This site on a winged helix-turn-helix domain-containing protein from Actinomycetes poses a problem of mixed chemistry. Aromatic and aliphatic side chains lie among charged groups of both signs, so a binder must cover nonpolar surface without stranding polar partners.

Target sequence: MATTDSDDANVSRAGDGVQHEVFVLDATSGPLVFHRAAAQLTRGDREIHLTITEYRLLSALVENAGRVLSRTALLEHVWERGFFGDERIVDVHIRRLRKKLELDPSEPRTLVTVRGLGYRLDVR

Starting binder, an 87-residue minibinder: PSKKEKKKEKKKREKEYKRVGKLVKKAVKDLEKVIKKYENGENPEQQKKDLKSVSRKLNEIEIDAEDINMESFNQINEAQKTIKKYL

Backbone model:
Amino acid sequence: MATTDSDDANVSRAGDGVQHEVFVLDATSGPLVFHRAAAQLTRGDREIHLTITEYRLLSALVENAGRVLSRTALLEHVWERGFFGDERIVDVHIRRLRKKLELDPSEPRTLVTVRGLGYRLDVR
Amino acid sequence: PSKKEKKKEKKKREKEYKRVGKLVKKAVKDLEKVIKKYENGENPEQQKKDLKSVSRKLNEIEIDAEDINMESFNQINEAQKTIKKYL
């Protein structure tokens, strides 16, 4: 009977504030689900690793789903560099993220380019 | 994926983290040298050119890296913010 009941069960879930932490990005493809607190992307039962850069990029896009984010805005929110930076870094990491989000990265349906303006996440 | 495949992927990531970390540490040391010369008044136009060169090197590291850990990510961002102050 070495069972020791701890009275710290009421640490009260001083847990994280209740924000949307699970986002279904595409209900029809597995589903494709972003688990923000775990920095994890899943498709069905399969875990898909996100780099730190991809995680921050996806988080910004999800928090602004349906809205276009310019390359400059992404540099500010993800890399914290404002206008000082090489916008090519955005395009490289968007391309890498697409390979993880899209069934066919050459015809993106979830992470789309809005020509001349930037990128938008279209939740499906 | 199997436990074996997950373990192999984790080992590959740690190897990439180490490779990137070495590149970042070297670039940060180069930055420190340039800043010291700049603050000593040594050939300021050359040091501004060298600051821009370090910034491009840091961008290239970030573009070429297949994965990066939080330590390296933060070191690069802090270095770029520092360079911006001088340019």

All structures are computed, and every binding outcome is a prediction rather than a measurement.

Initially, the binder's second helix faces target Phe84, Asp86 and Ile89, and the following loop passes target His49, Thr51 and Arg96. Its third helix runs from target Ile52 past Trp79 to Phe84. Each variant is built on, and compared with, the best design so far. Residues belong to the binder unless marked as the target's.

## Variant 1

The Arg13Ile/Glu66Asp variant shows reduced predicted binding. In the first helix, Ile13 rests against target His49 as arginine does, while the shorter loop residue Asp66 still grazes target Thr51 but no longer reaches Arg96. These small differences do not clearly explain the decline.

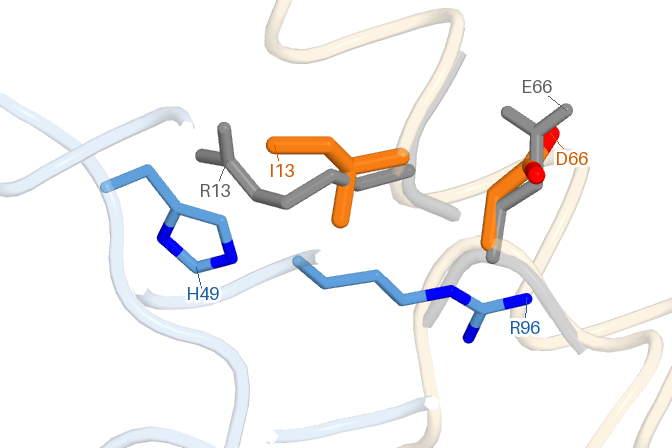
Arg13Ile and Glu66Asp near target His49 and Arg96, with old side chains gray, new ones orange and target residues blue. In every panel, a dashed line is a polar contact in that particular model; the description keeps to bonds found in a majority of the models.

## Variant 2

With Asn59Thr and Leu87Trp, the target is expected to be held more tightly. Thr59, in the second helix, keeps target Asp86 and adds Ile89, while the terminal Trp87 replaces leucine against target Phe84. Threonine's methyl group and tryptophan's broad ring plausibly suit these nonpolar partners. The binder also shifts, gaining a salt bridge from Asp64 to target Arg96 and losing hydrogen bonds to target Trp79 and His49. Both substitutions are carried forward.

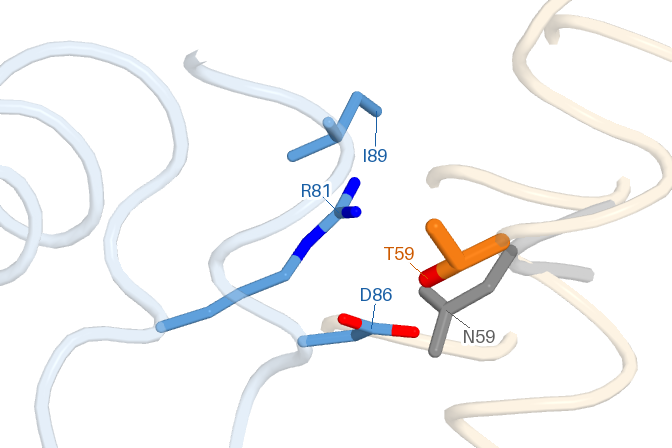
Asn59Thr with target Arg81, Asp86 and Ile89.

## Variant 3

The Lys52Leu/Asp64Asn variant appears, in the model, to bind about as strongly as the best design so far. In the second helix, Leu52 largely withdraws from target Phe84, and neutral Asn64 gives up the salt bridge to target Arg96. New hydrogen bonds in the shifted pose, from Glu62 to target Trp79 and the Ala65 backbone to target Arg96, may compensate. Neither substitution is kept.

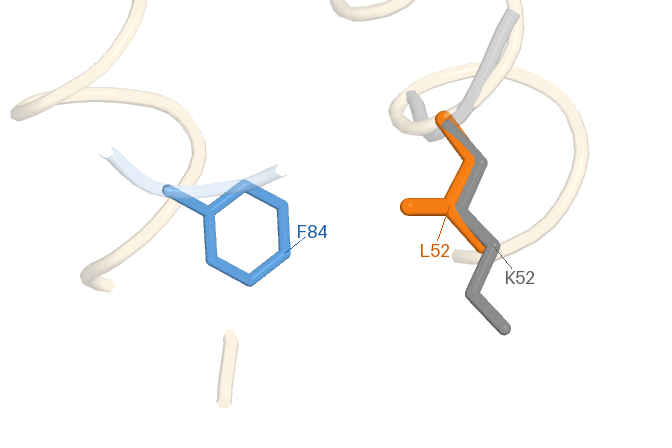
Lys52Leu near target Phe84, with the old binder laid onto the new pose.

## Variant 4

The Lys52Phe/Gln80Trp variant shows weaker computed binding. Trp80, in the third helix, adds target Phe84 to its contact with target Arg81, but Phe52 finds no lasting partner. The binder moves, separating Ser55 from target Phe84, Thr59 from target Ile89 and Asp64 from target Arg96. The added bulk may displace more than it gains.

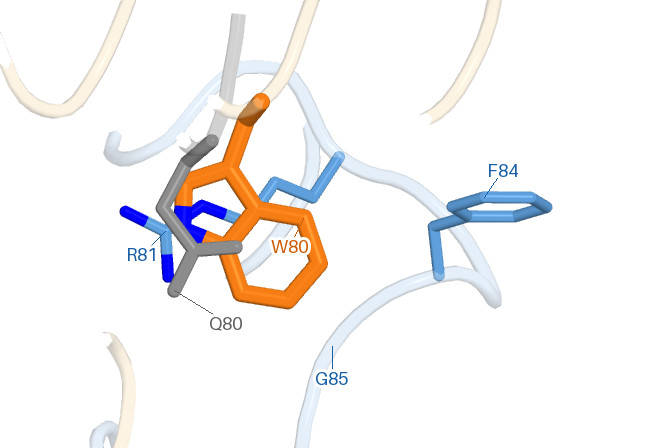
Gln80Trp with target Arg81, Phe84 and Gly85.

## Variant 5

Should Lys52Leu and Glu62Asp be adopted, a tighter hold is predicted. Leu52 again only brushes target Phe84. One methylene shorter than glutamate, Asp62 in the second helix exchanges a salt bridge with target Arg81 for a hydrogen bond to target His93. The pose adjusts, restoring Asp67 to target His49 and Thr51 while breaking the Asp64 salt bridge. Since Leu52 brought no net gain in variant 3, Asp62 is the likelier contributor, though it is not tested alone. Both are retained.

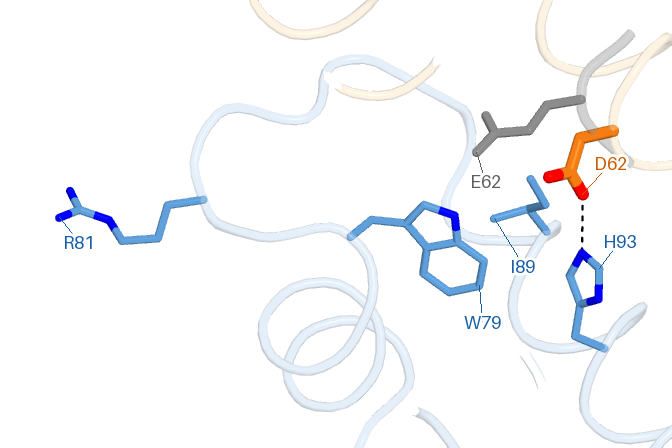
Glu62Asp with target Trp79, Arg81, Ile89 and His93.

## Variant 6

The Tyr17Phe/Asn69Thr variant seems to bind less strongly in the prediction. Neither residue at position 17, in the first helix, steadily touches the target. Thr69 loses the loop's faint contact with target Ile52, and Asn77 leaves target Phe83. An indirect effect on the binder's conformation is possible, but the contacts explain little.

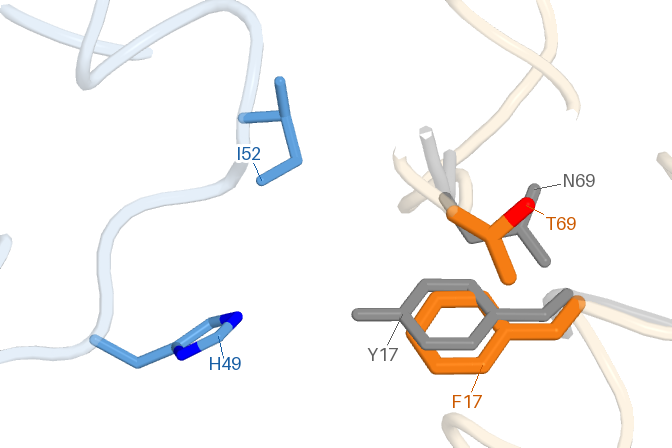
Asn69Thr and Tyr17Phe, with target His49 and Ile52.

## Variant 7

The Tyr17Leu/Ile68Leu variant shows diminished predicted binding. Leu17 stays clear of the target, while the loop's Leu68 now packs against target Ile52 and forms a main-chain hydrogen bond with it. However, Asp67 leaves target Thr51, Asn77 leaves target Phe83, and Lys81 loses its salt bridge to target Glu80. These losses may outweigh the local gain.

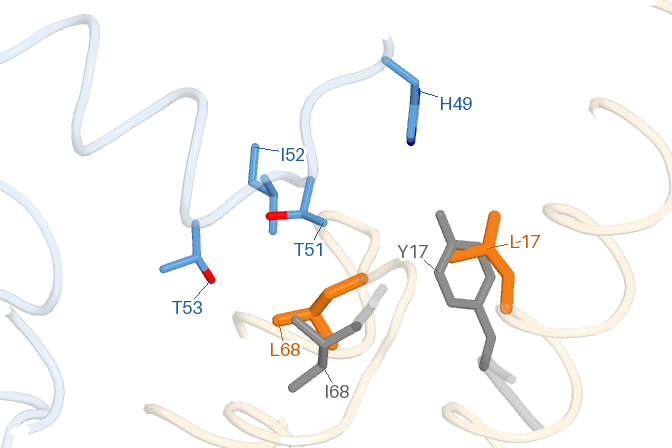
Ile68Leu and Tyr17Leu, with target His49, Thr51, Ile52 and Thr53.

## Variant 8

With Ala65Gln and Ile83Met, the expected hold is far weaker. Before substitution, the loop's Ala65 hydrogen-bonds through its backbone to target Arg96, and Ile83 in the third helix lies against target Phe84. Either longer side chain might crowd its surroundings, but the variant cannot be placed reliably, so its contacts are unknown.

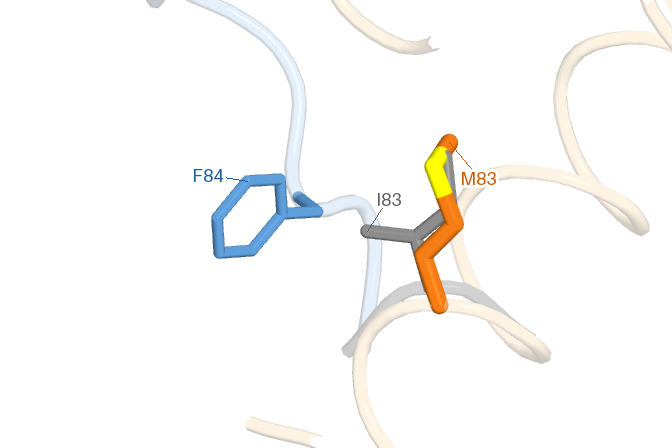
Ile83Met near target Phe84, with the variant laid onto the earlier pose.

## Variant 9

The Asp64Asn/Asn74Leu/Asn77Val variant is modelled as binding more strongly. Position 64 only skims target Arg96 before and after, and position 74 in the third helix has no steady partner. One turn along, Val77 contacts target Trp79 and Glu80, whereas asparagine contacts target Trp79 and Phe83. A nonpolar group beside the indole is a plausible, though unisolated, source of the gain. All three substitutions are carried forward.

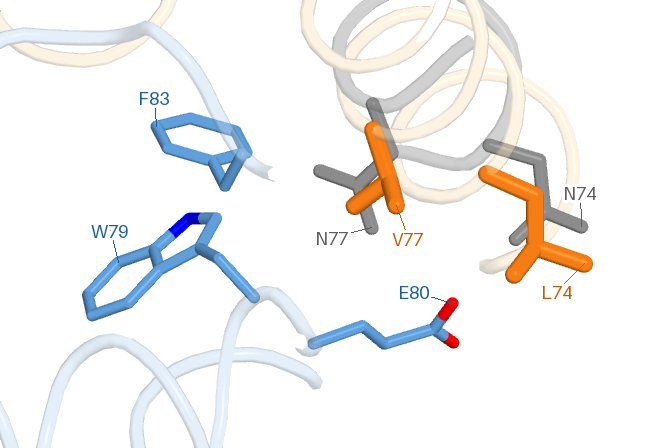
Asn77Val and Asn74Leu, with target Trp79, Glu80 and Phe83.

## Variant 10

The Asp62Asn/Leu74Lys/Glu78Met variant shows essentially unchanged predicted binding. Asn62 keeps the hydrogen bond to target His93, adds another involving backbone and touches target Ile89, suggesting that charge is dispensable here. Lys74 makes no contact. Met78, in the third helix, removes a negative charge near target Glu80 without net benefit. None is kept.

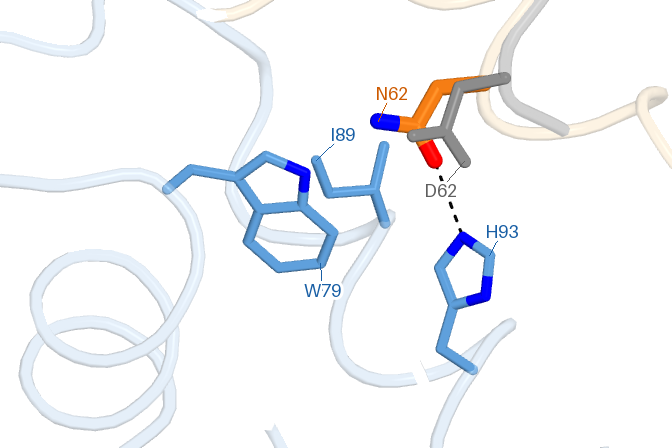
Asp62Asn with target Trp79, Ile89 and His93.

## Variant 11

Should Arg13Lys, Glu66Arg and Val77Asn be adopted, a much weaker hold is predicted. Lys13 loosens the packing on target His49, and Arg66 grazes target Thr51 as before, but with reversed charge. Asn77 returns a polar amide to target Trp79 and Phe83. The decline fits a preference for valine, although the other substitutions may contribute.

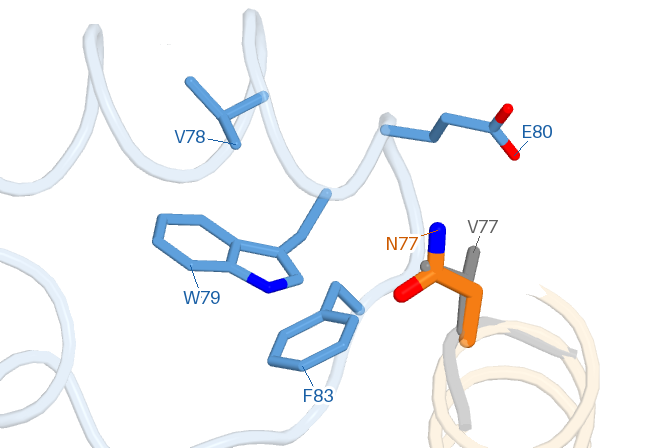
Val77Asn with target Val78, Trp79, Glu80 and Phe83.

## Variant 12

The Gln80Leu/Trp87Leu variant appears to bind far less strongly in the model. Position 80 still meets target Phe83 and position 87 target Phe84, and Thr59 and Asp62 even gain contacts, so the pairings do not explain the loss. Leucine may cover target Phe84 less fully than tryptophan, consistent with variant 2, or lack a useful polar group at position 80.

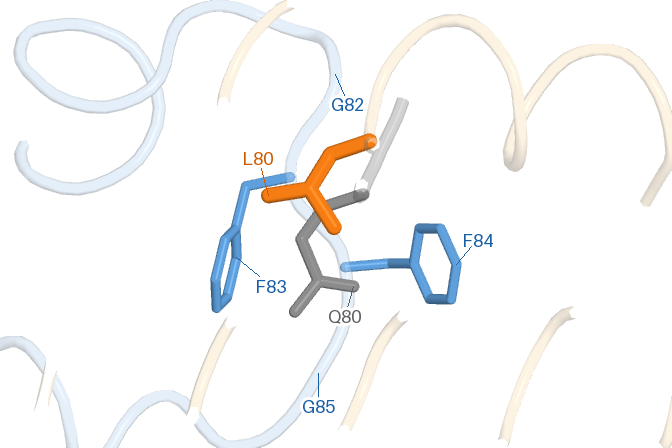
Gln80Leu with target Gly82, Phe83, Phe84 and Gly85.

## Variant 13

The Asn43Gly/Gln47Met/Gln80Met variant shows lower computed binding. Positions 43, in a loop, and 47, in the second helix, remain away from the target. Met80 extends from target Phe83 to Phe84, which Leu52 and Ser55 also engage more closely. The added contacts leave the decline unexplained, though glycine could loosen the binder's fold.

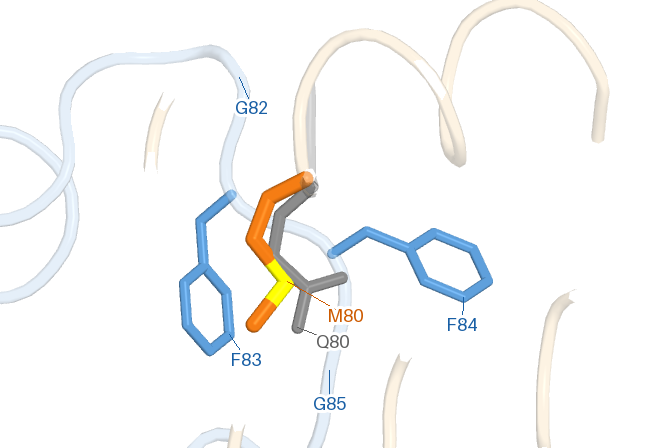
Gln80Met with target Gly82, Phe83, Phe84 and Gly85.

## Variant 14

With Phe73Tyr and Gln80Lys, the target is expected to be held far more weakly. Phe73, in the third helix, nestles among target Ile52, Thr53, Arg56, Val78 and Trp79. Tyrosine forms hydrogen bonds to target Arg56 and the Val78 backbone but loses packing on target Thr53, Val78 and Trp79, so its hydroxyl may prevent the ring from seating. Lys80 stays against target Phe83, but its charge could also be costly.

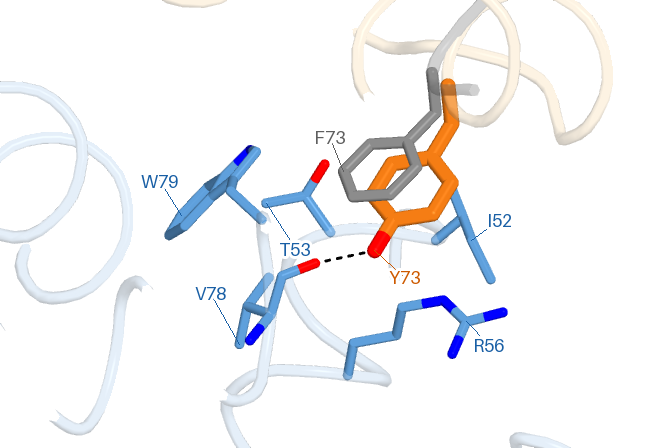
Phe73Tyr with target Ile52, Thr53, Arg56, Val78 and Trp79.

## Variant 15

The Asp67Ile/Gln80Lys variant is modelled as binding much less strongly. The loop's Ile67 still touches target Thr51 but cannot replace aspartate's hydrogen bond to target His49, which Arg13 also leaves. Lys80 adds packing and a hydrogen bond to the backbone of target Phe84. Losing the histidine contacts is a plausible cause, yet lysine is common to this decline and the previous one.

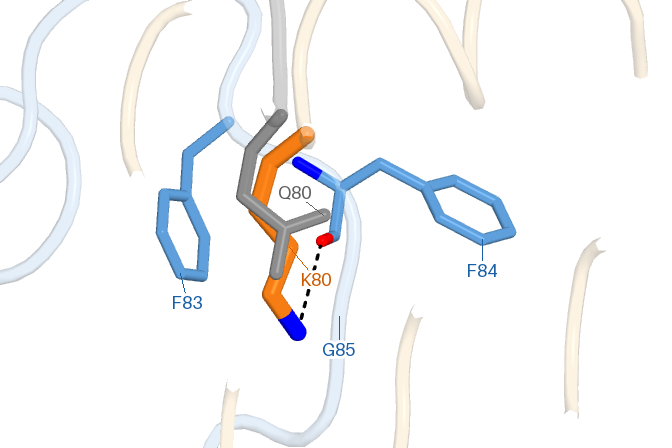
Gln80Lys with target Phe83, Phe84 and Gly85.

## Variant 16

The Glu66Gln/Gln80His variant shows little change in predicted binding. Gln66 remains marginal at target Thr51. His80 keeps target Phe83 and hydrogen-bonds to the target Phe84 backbone, while Ser55 and Lys84 gain bonds to the same loop. Histidine, polar and largely neutral, may stand in adequately for glutamine. Neither substitution is retained.

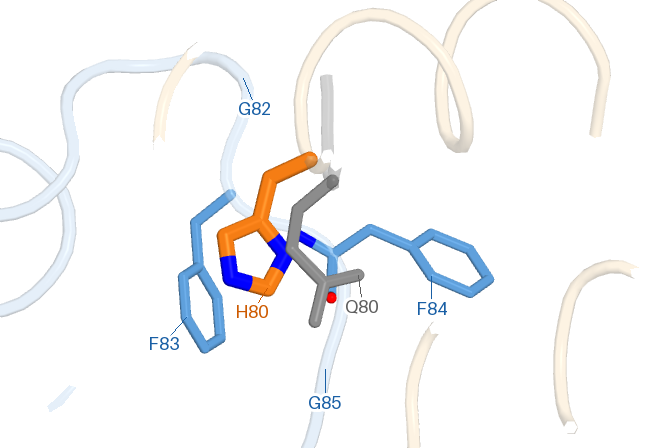
Gln80His with target Gly82, Phe83, Phe84 and Gly85.

## Variant 17

Should Ile68Val and Leu74Gln be adopted, the predicted hold stays about equally tight. Val68 keeps isoleucine's branched shape and light contact with target Ile52 and Thr53, and Gln74 has no steady partner, which may explain the tolerance. The best design so far stands.

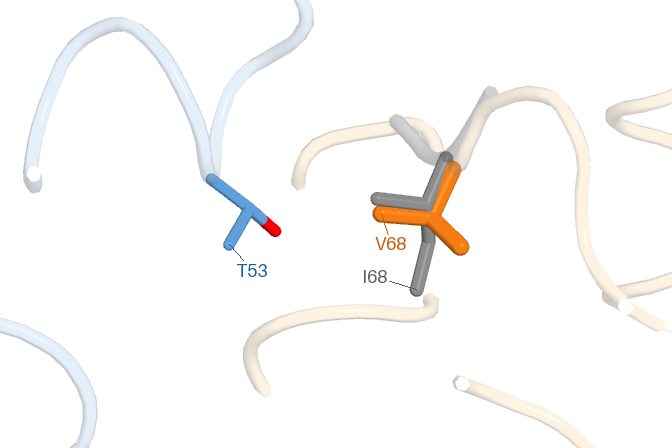
Ile68Val with target Thr53.

## Variant 18

The Ser55Leu/Phe73Tyr/Ile83Pro variant seems to bind far less strongly in the prediction. No trustworthy pose emerges. Ser55 and Ile83 previously both touch target Phe84; leucine could crowd it, and proline probably disrupts the third helix. Tyr73 may again fit poorly, but the effects cannot be separated.

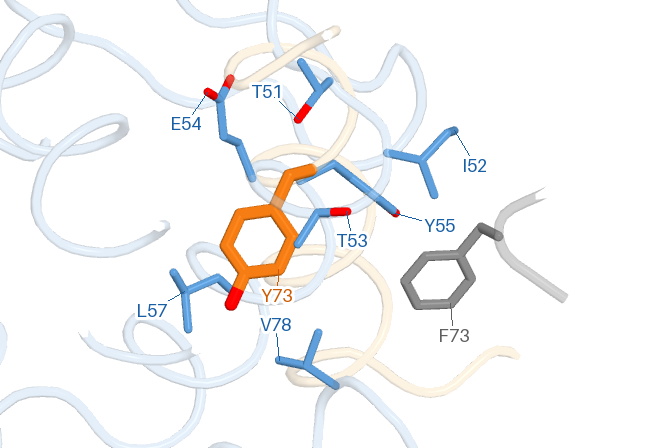
Phe73Tyr near target Ile52, Thr53 and Val78, with the variant laid onto the earlier pose.

## Final design and site requirements

The best design overall is variant 9, carrying Lys52Leu, Asn59Thr, Glu62Asp, Asp64Asn, Asn74Leu, Asn77Val and Leu87Trp. Its interface is confidently modelled, and its predicted binding far exceeds that of the start.

Final sequence: PSKKEKKKEKKKREKEYKRVGKLVKKAVKDLEKVIKKYENGENPEQQKKDLLSVSRKLTEIDINAEDINMESFLQIVEAQKTIKKYW

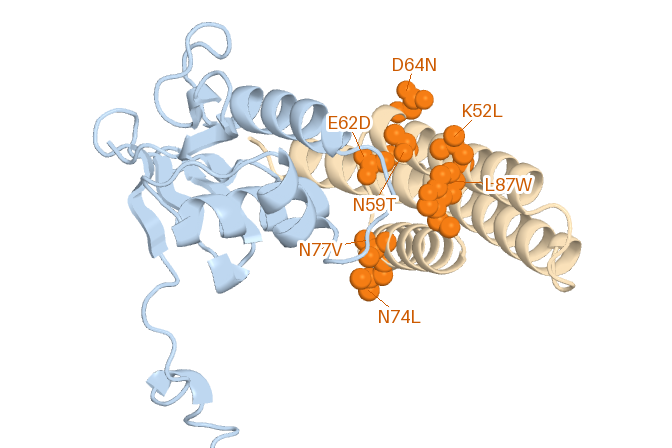
The final complex, with the target pale blue, the binder pale orange and side chains that differ from the start as orange spheres.

Because substitutions come in groups, individual preferences are inferences. The predictions favor phenylalanine at position 73 in the hollow around target Ile52 and Trp79, a compact nonpolar Val77 beside that tryptophan, and Ile83 and a large aromatic Trp87 against target Phe84. Ile63 covers target Ile89 and Val92, and its backbone joins that of Ala65 in hydrogen-bonding to target Arg96.

Among polar contacts, they favor a short aspartate or asparagine at 62 for target His93, Asp67 and Arg13 at target His49, and glutamine or histidine at 80 beside target Phe83. Lys81 pairs with target Glu80, while position 74 appears permissive.

The predictions argue against tyrosine at 73, lysine or hydrophobic residues at 80, and replacing Tyr17, Ala65 or Ile83 in the ways tried. Extra contacts are not enough when they come at the expense of established packing or hydrogen bonds.